Fitting a nanobody to a helical patch on a DUF4259 protein

A lysine sits just short of the C-terminus of a DUF4259 domain-containing protein from Hymenobacter, offering a binder both a positive charge and a long hydrocarbon stem. The helical surface around it was the site for a nanobody, which a script altered one design at a time. Structures and binding effects alike were computed, so however plausible they look, they remain predictions.

The target sequence: MGTWGSGNFDSDDALDYLSDIANPLVEKLMEVVENPELADADEESNHCMAAVEILTMLSQYYSDTRLNPQFVADCRRTVLTQWDETIDELDPDPDYKVARRQVMEQSFDKLLAVVKHWQ

The starting nanobody: QVQLVESGGGLVQAGGSLRLSCAASGFTVSKNFMWWYRQAPGKEREWVAAIEANSDRTWYADSVKGRFTISRDNAKNTVYLQMNSLKPEDTAVYYCNVMVEQPGGILEDYWGQGTQVTVSA

Predicted starting complex, target first:
Amino acid sequence: MGTWGSGNFDSDDALDYLSDIANPLVEKLMEVVENPELADADEESNHCMAAVEILTMLSQYYSDTRLNPQFVADCRRTVLTQWDETIDELDPDPDYKVARRQVMEQSFDKLLAVVKHWQ
Amino acid sequence: QVQLVESGGGLVQAGGSLRLSCAASGFTVSKNFMWWYRQAPGKEREWVAAIEANSDRTWYADSVKGRFTISRDNAKNTVYLQMNSLKPEDTAVYYCNVMVEQPGGILEDYWGQGTQVTVSA
Repeated sequence: MGTWGSGNFDSDDALDYLSDIANPLVEKLMEVVENPELADADEESNHCMAAVEILTMLSQYYSDTRLNPQFVADCRRTVLTQWDETIDELDPDPDYKVARRQVMEQSFDKLLAVVKHWQ
Repeated sequence: QVQLVESGGGLVQAGGSLRLSCAASGFTVSKNFMWWYRQAPGKEREWVAAIEANSDRTWYADSVKGRFTISRDNAKNTVYLQMNSLKPEDTAVYYCNVMVEQPGGILEDYWGQGTQVTVSA
């Protein structure tokens, strides 16, 4: 299995490289599920949400058995719960707090839709 | 408890339209991501459309984009699939689907029994 088209992702080499980029992002989310304090509502949760967004962008060419609907749901619950428990310590603008939570929810729901689609 | 009941399927000529309904009970449609899938004879079940939890954002498979519209009516706890410009290749059993988080954090997958759509040439 080497190359089957002229597209930038129509080769095993390109898909392997994509996996090297995606794997640390999946591992980060796995660590968060095991250690919820890694999703505190400051720098940590922002990194988690960036990882979610990047994995969603890569998903048309990348899949991973670890990135399944139950895992995404576990991540969603863990990150949102930890964020909810810690966000008010930052004394946030109420409008920002509401808007940010909606973006976080939407990002996870988009990833869930993508990985469910693989099924 | 969780139950999904599809209706609105039938026989229609190519170019025609149908609206499918998915009546839900045991959970709140607006608080859950909802999907439509379909399965043609001899083929694997394939995703068709999705509507996001807590918003009206929608997603479509490329094969139906621009022709199908998913929507919901929160007061009736019902999801719809408006199918326009139907083609013979849209012939399938259409299934409504939801994943609901249960106590203990377990995500459970629920399917309706399906409704048959047949598009004649």

Numbering runs sequentially along each chain, without an antibody scheme. Every substitution was in the nanobody, and each design was built on and compared with the baseline, the best design up to that point.

The first design changed I to G at position 106 in CDR3, where the isoleucine only grazed the target's Q70. Predicted affinity fell. No reliable pose emerged, and so slight a contact hardly explains the loss, though glycine may have loosened the loop.

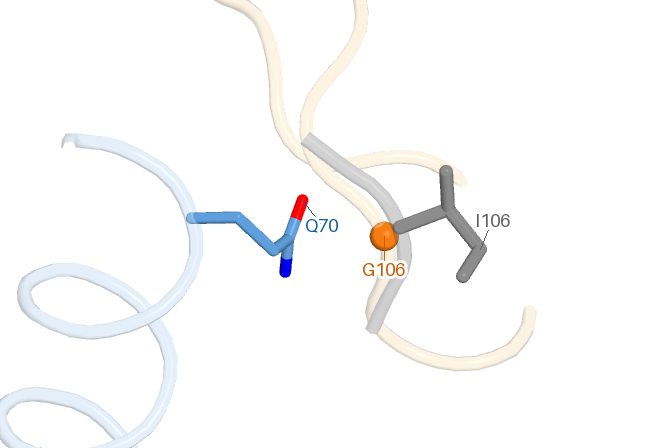
I to G at 106 near target Q70, overlaid on the baseline pose, with the old side chain gray, the new orange and the target blue. Dashes in these pictures mark polar contacts in a single prediction; the description keeps to bonds found in a majority of the models.

Next came E to D at position 52 and W to Y at 59 in CDR2, with L to R at 107 in CDR3. E52 had sat near the target's like-charged D109, W59 against K110, and L107 against P69, Q70 and A73. The trio was predicted to impair binding. The pose was uncertain, but arginine may have suited the leucine's largely uncharged surroundings poorly.

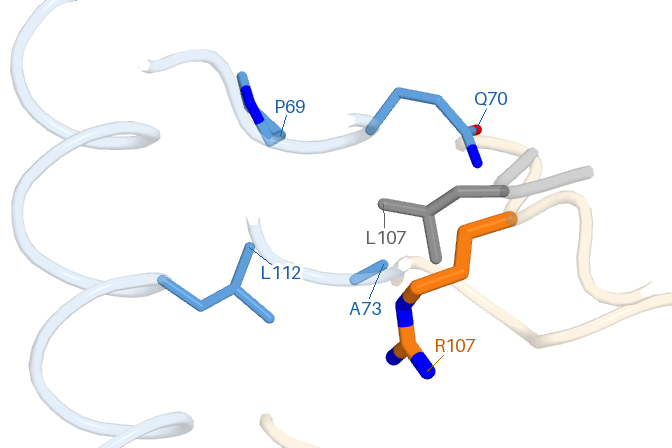
L to R at 107, overlaid on the baseline pose, with target P69, Q70 and A73.

Another design combined F to Y at position 33 in CDR1, R to E at 57 in CDR2 and N to A at 97 in CDR3. F33 had rested on the target's D109 and A113, R57 lay near the like-charged K110, and N97 hydrogen-bonded to K116. Predicted affinity dropped, with no dependable pose. Alanine cannot keep that side-chain bond, which is one possible cause.

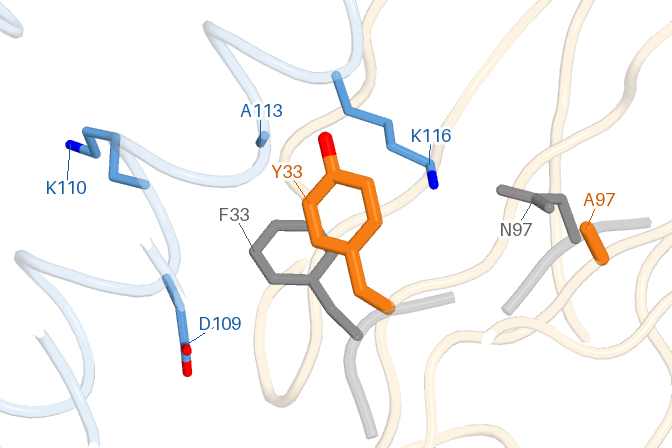
F to Y at 33 and N to A at 97, with target D109, A113 and K116.

The starting nanobody then received N to Y at position 32, A to P at 53 and R to Y at 57. N32 had no steady contact, A53 brushed the target's D109, and R57 was still beside K110. Predicted affinity rose, making this the baseline. None of the new residues held a steady contact, but the pose shifted. The nanobody's W35 gained a hydrogen bond to H117, W59 packed on H117, and E52 formed a salt bridge with K110. In CDR3, M99 left P69, G105 lost its backbone bond to Q70, and E101 traded R77 for R76. Relief of repulsion at 57 may have contributed.

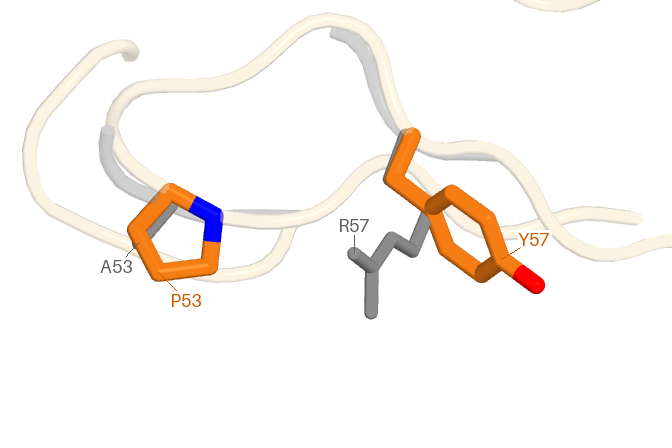
R to Y at 57 and A to P at 53, with the old binder laid onto the new pose.

In CDR3, N to E at position 97, E to Y at 101 and D to E at 109 arrived together. The nanobody's N97 and D109 had both engaged the target's K116, while E101 paired with R76. Predicted affinity fell sharply. No pose was trustworthy, though tyrosine could not have kept the salt bridge to R76.

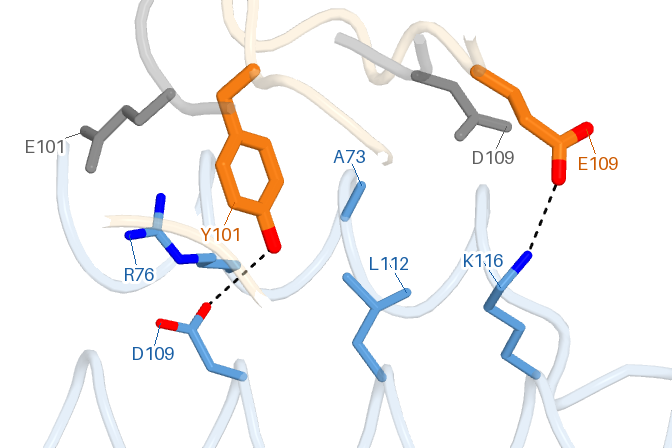
E to Y at 101 and D to E at 109, with target R76, L112 and K116.

A single substitution followed, E to Q at position 101, the partner of the target's R76. It was predicted to impair binding severely. The complex could not be placed reliably, but glutamine keeps glutamate's shape without its charge, so the charge probably mattered.

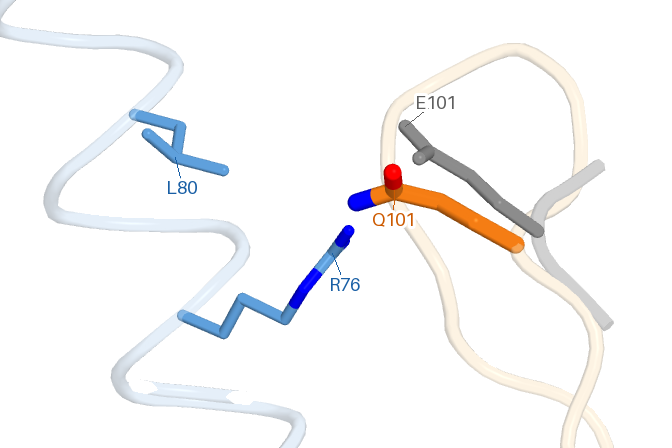
E to Q at 101, overlaid on the baseline pose, with target R76 and L80.

The next design made F to Y at position 33, W to M at 35 and G to M at 105. F33 had lain on the target's D109, K110 and A113, W35 touched A113, K116 and H117, and G105 barely reached R76 and R77. The set was predicted to improve binding and was carried forward. Y33 kept the same neighbors, M35 packed on H117 without the hydrogen bond, and E52 lost its salt bridge. M105 now lay against R77, L80 and T81, added packing that may have outweighed those losses.

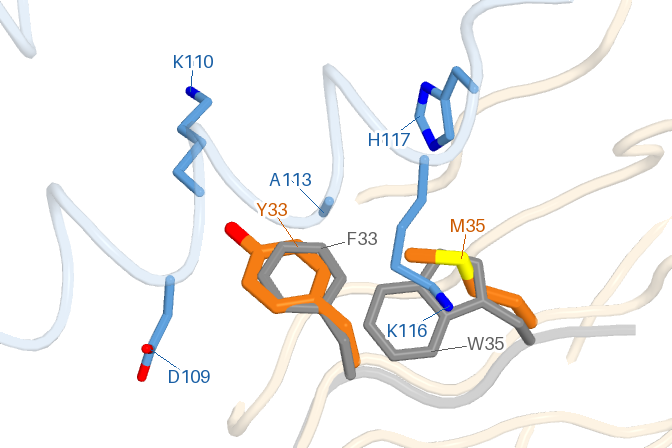
F to Y at 33 and W to M at 35, with target D109, K110, A113, K116 and H117.

Then came Y to E at position 33, M to S at 105 and L to Q at 107. Y33 had covered the target's D109, K110 and A113, M105 its R77, L80 and T81, and L107 its A73 and R76. A large fall in predicted affinity resulted. There was no credible pose, but all the replacements were more polar and plausibly gave up hydrophobic packing.

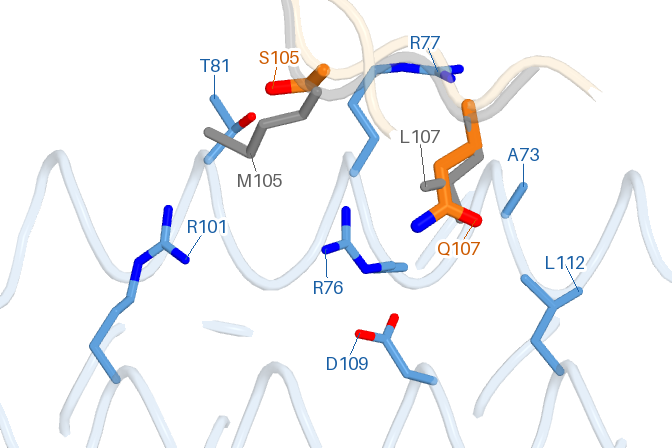
M to S at 105 and L to Q at 107, overlaid on the baseline pose, with target A73, R76, R77 and T81.

M to F at position 35 was joined by E to Y at 101 and D to Q at 109. M35 had touched the target's A113, K116 and H117, and the acids paired with R76 and K116, respectively. Binding was predicted to suffer badly, and the pose was unresolved. Removing both charges could account for this, leaving phenylalanine's effect unknown.

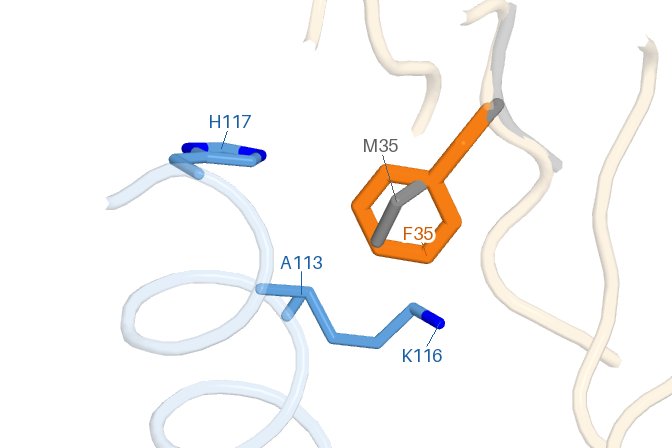
M to F at 35, overlaid on the baseline pose, with target A113, K116 and H117.

Another set was E to H at position 52, M to Q at 105 and L to K at 107. E52 had only skimmed the target's K110, while M105 and L107 lined the helix from A73 to T81. Predicted affinity plunged. No firm pose emerged, though a lysine near the target's R76 would likely be repelled.

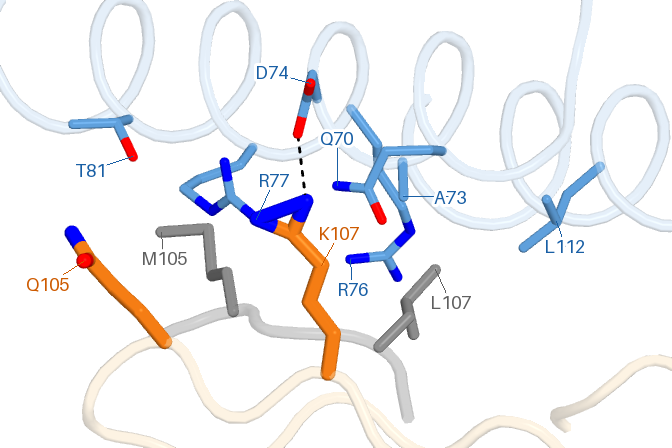
L to K at 107 and M to Q at 105, with target A73, R76, R77 and T81.

On its own came M to W at position 35, where methionine had packed on the target's A113, K116 and H117. Predicted affinity rose, and the tryptophan stayed. It regained the hydrogen bond to H117, and the framework's Y37 packed on K116. The indole probably helped by offering both a broad face and a hydrogen-bond donor.

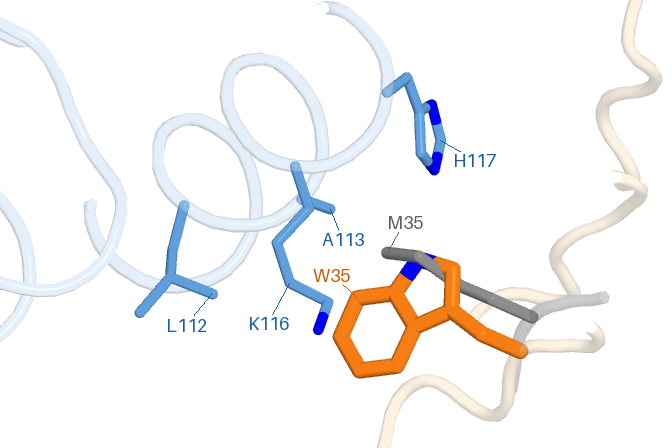
M to W at 35, with target A113, K116 and H117.

M to G at position 105 was also tested alone, replacing the side chain that lay on the target's R77, L80 and T81. This was predicted to impair binding. Glycine scarcely touched R76 and R77, supporting the idea that methionine's packing had been useful.

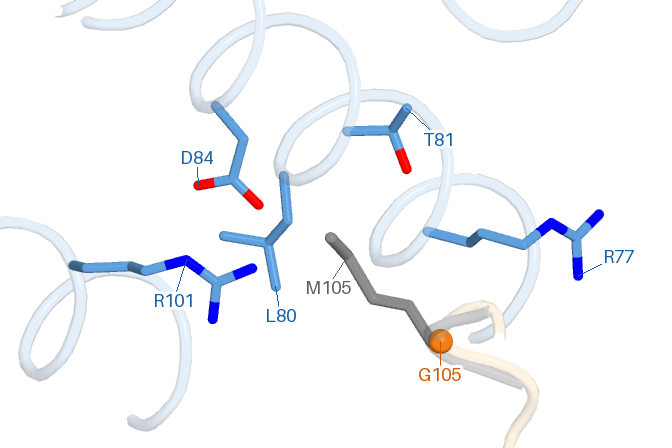
M to G at 105, with target R77, L80 and T81.

The following design took Y to I at position 33, M to E at 105 and D to Q at 109. These residues had met the target around A113, around L80 and at K116, respectively. Predicted affinity fell steeply, with no reliable pose. A lost ring, a charge against L80 and a lost salt bridge were all possible causes.

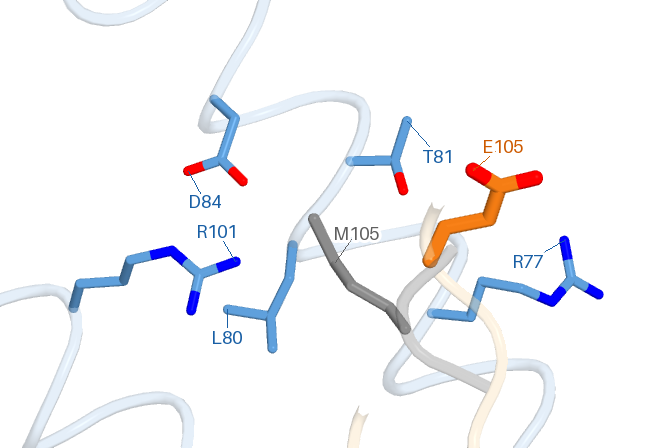
M to E at 105, with target R77, L80, T81 and D84.

W to H at position 35 came with G to D at 104 and D to Y at 109. W35 had bonded to the target's H117 and packed on A113 and K116, G104 grazed R77, and the nanobody's D109 paired with K116. The combination was predicted to impair binding greatly. The pose was unclear, but a smaller ring and a missing acid may both have loosened the grip on K116.

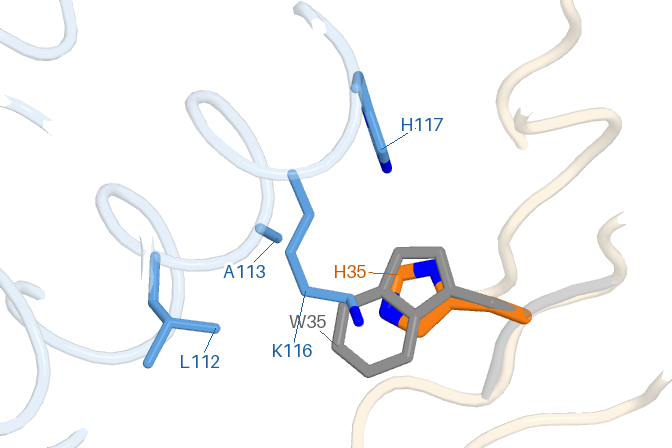
W to H at 35, overlaid on the baseline pose, with target A113, K116 and H117.

Next were E to D at position 52, L to F at 107 and D to Q at 109. E52 had brushed the target's K110, L107 rested on A73 and R76, and the nanobody's D109 bridged to K116. Predicted affinity dropped a long way. No convincing pose was found, and once more the acid at 109 was gone, though never as a lone substitution.

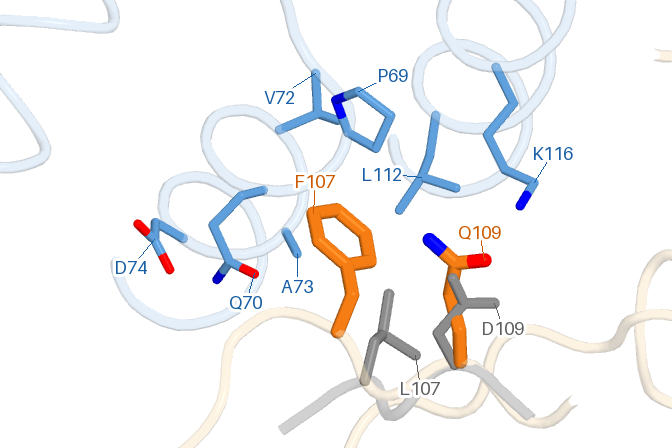
L to F at 107 and D to Q at 109, overlaid on the baseline pose, with target A73, L112 and K116.

One design changed only M to L at position 105, facing the target's R77, L80 and T81. It was predicted to improve binding and became the baseline. Leucine kept R77 and L80 but not T81, so contacts alone do not explain the gain. Its less flexible side chain may have cost less to fix in place.

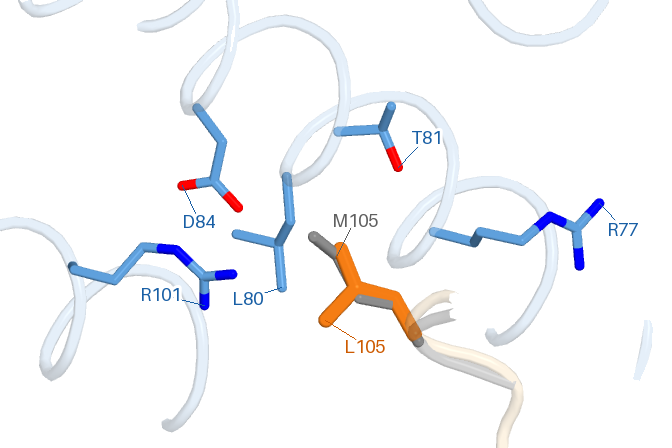
M to L at 105, with target R77, L80 and T81.

Y to W at position 33 was then combined with M to V at 99 and D to E at 109. Y33 had packed on the target's D109, K110 and A113, M99 on L112 and K116, and the nanobody's D109 by now barely reached K116. Predicted affinity rose, and all three were kept. W33 covered K110 and A113, V99 retained methionine's partners, and E109 formed a salt bridge with K116. Glutamate's longer reach may have helped, although it also appeared in an earlier losing set and was never isolated.

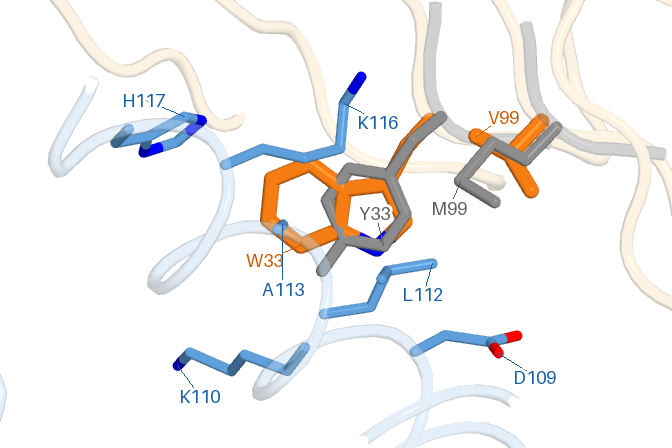
Y to W at 33 and M to V at 99, with target K110, L112, A113 and K116.

That design was the best overall, with a confidently modelled interface and predicted binding far better than at the start.

Its sequence: QVQLVESGGGLVQAGGSLRLSCAASGFTVSKYWMWWYRQAPGKEREWVAAIEPNSDYTWYADSVKGRFTISRDNAKNTVYLQMNSLKPEDTAVYYCNVVVEQPGLILEEYWGQGTQVTVSA

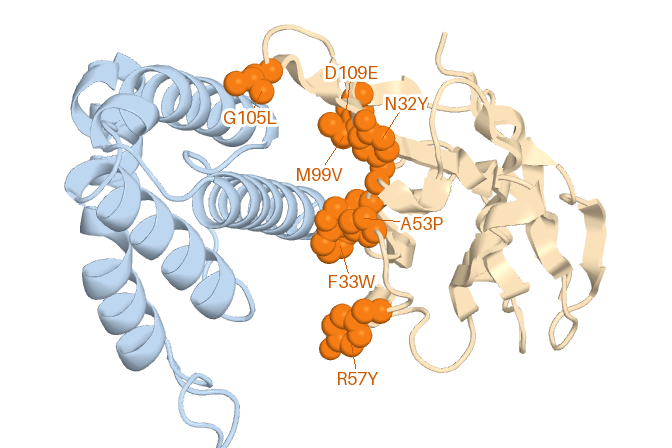
The final complex, target pale blue and nanobody pale orange, with side chains that differ from the start as orange spheres.

The predictions favor surrounding the target's K116 with packing from nanobody W35, Y37 and V99, a hydrogen bond from N97 and an acid at 109. Aromatic rings at 33, 35, 47 and 59 cover the stretch from K110 to H117, with tryptophan preferred over methionine at 35. On the other helix, they favor glutamate at 101 for R76, leucine at 105 for R77 and L80, and leucine at 107 for A73 and R76.

They disfavor neutralizing 101 or putting glycine at 105 or 106, each tested alone. On weaker evidence from combined substitutions, they also discourage removing the acid at 109 and placing polar or charged side chains at 105 and 107.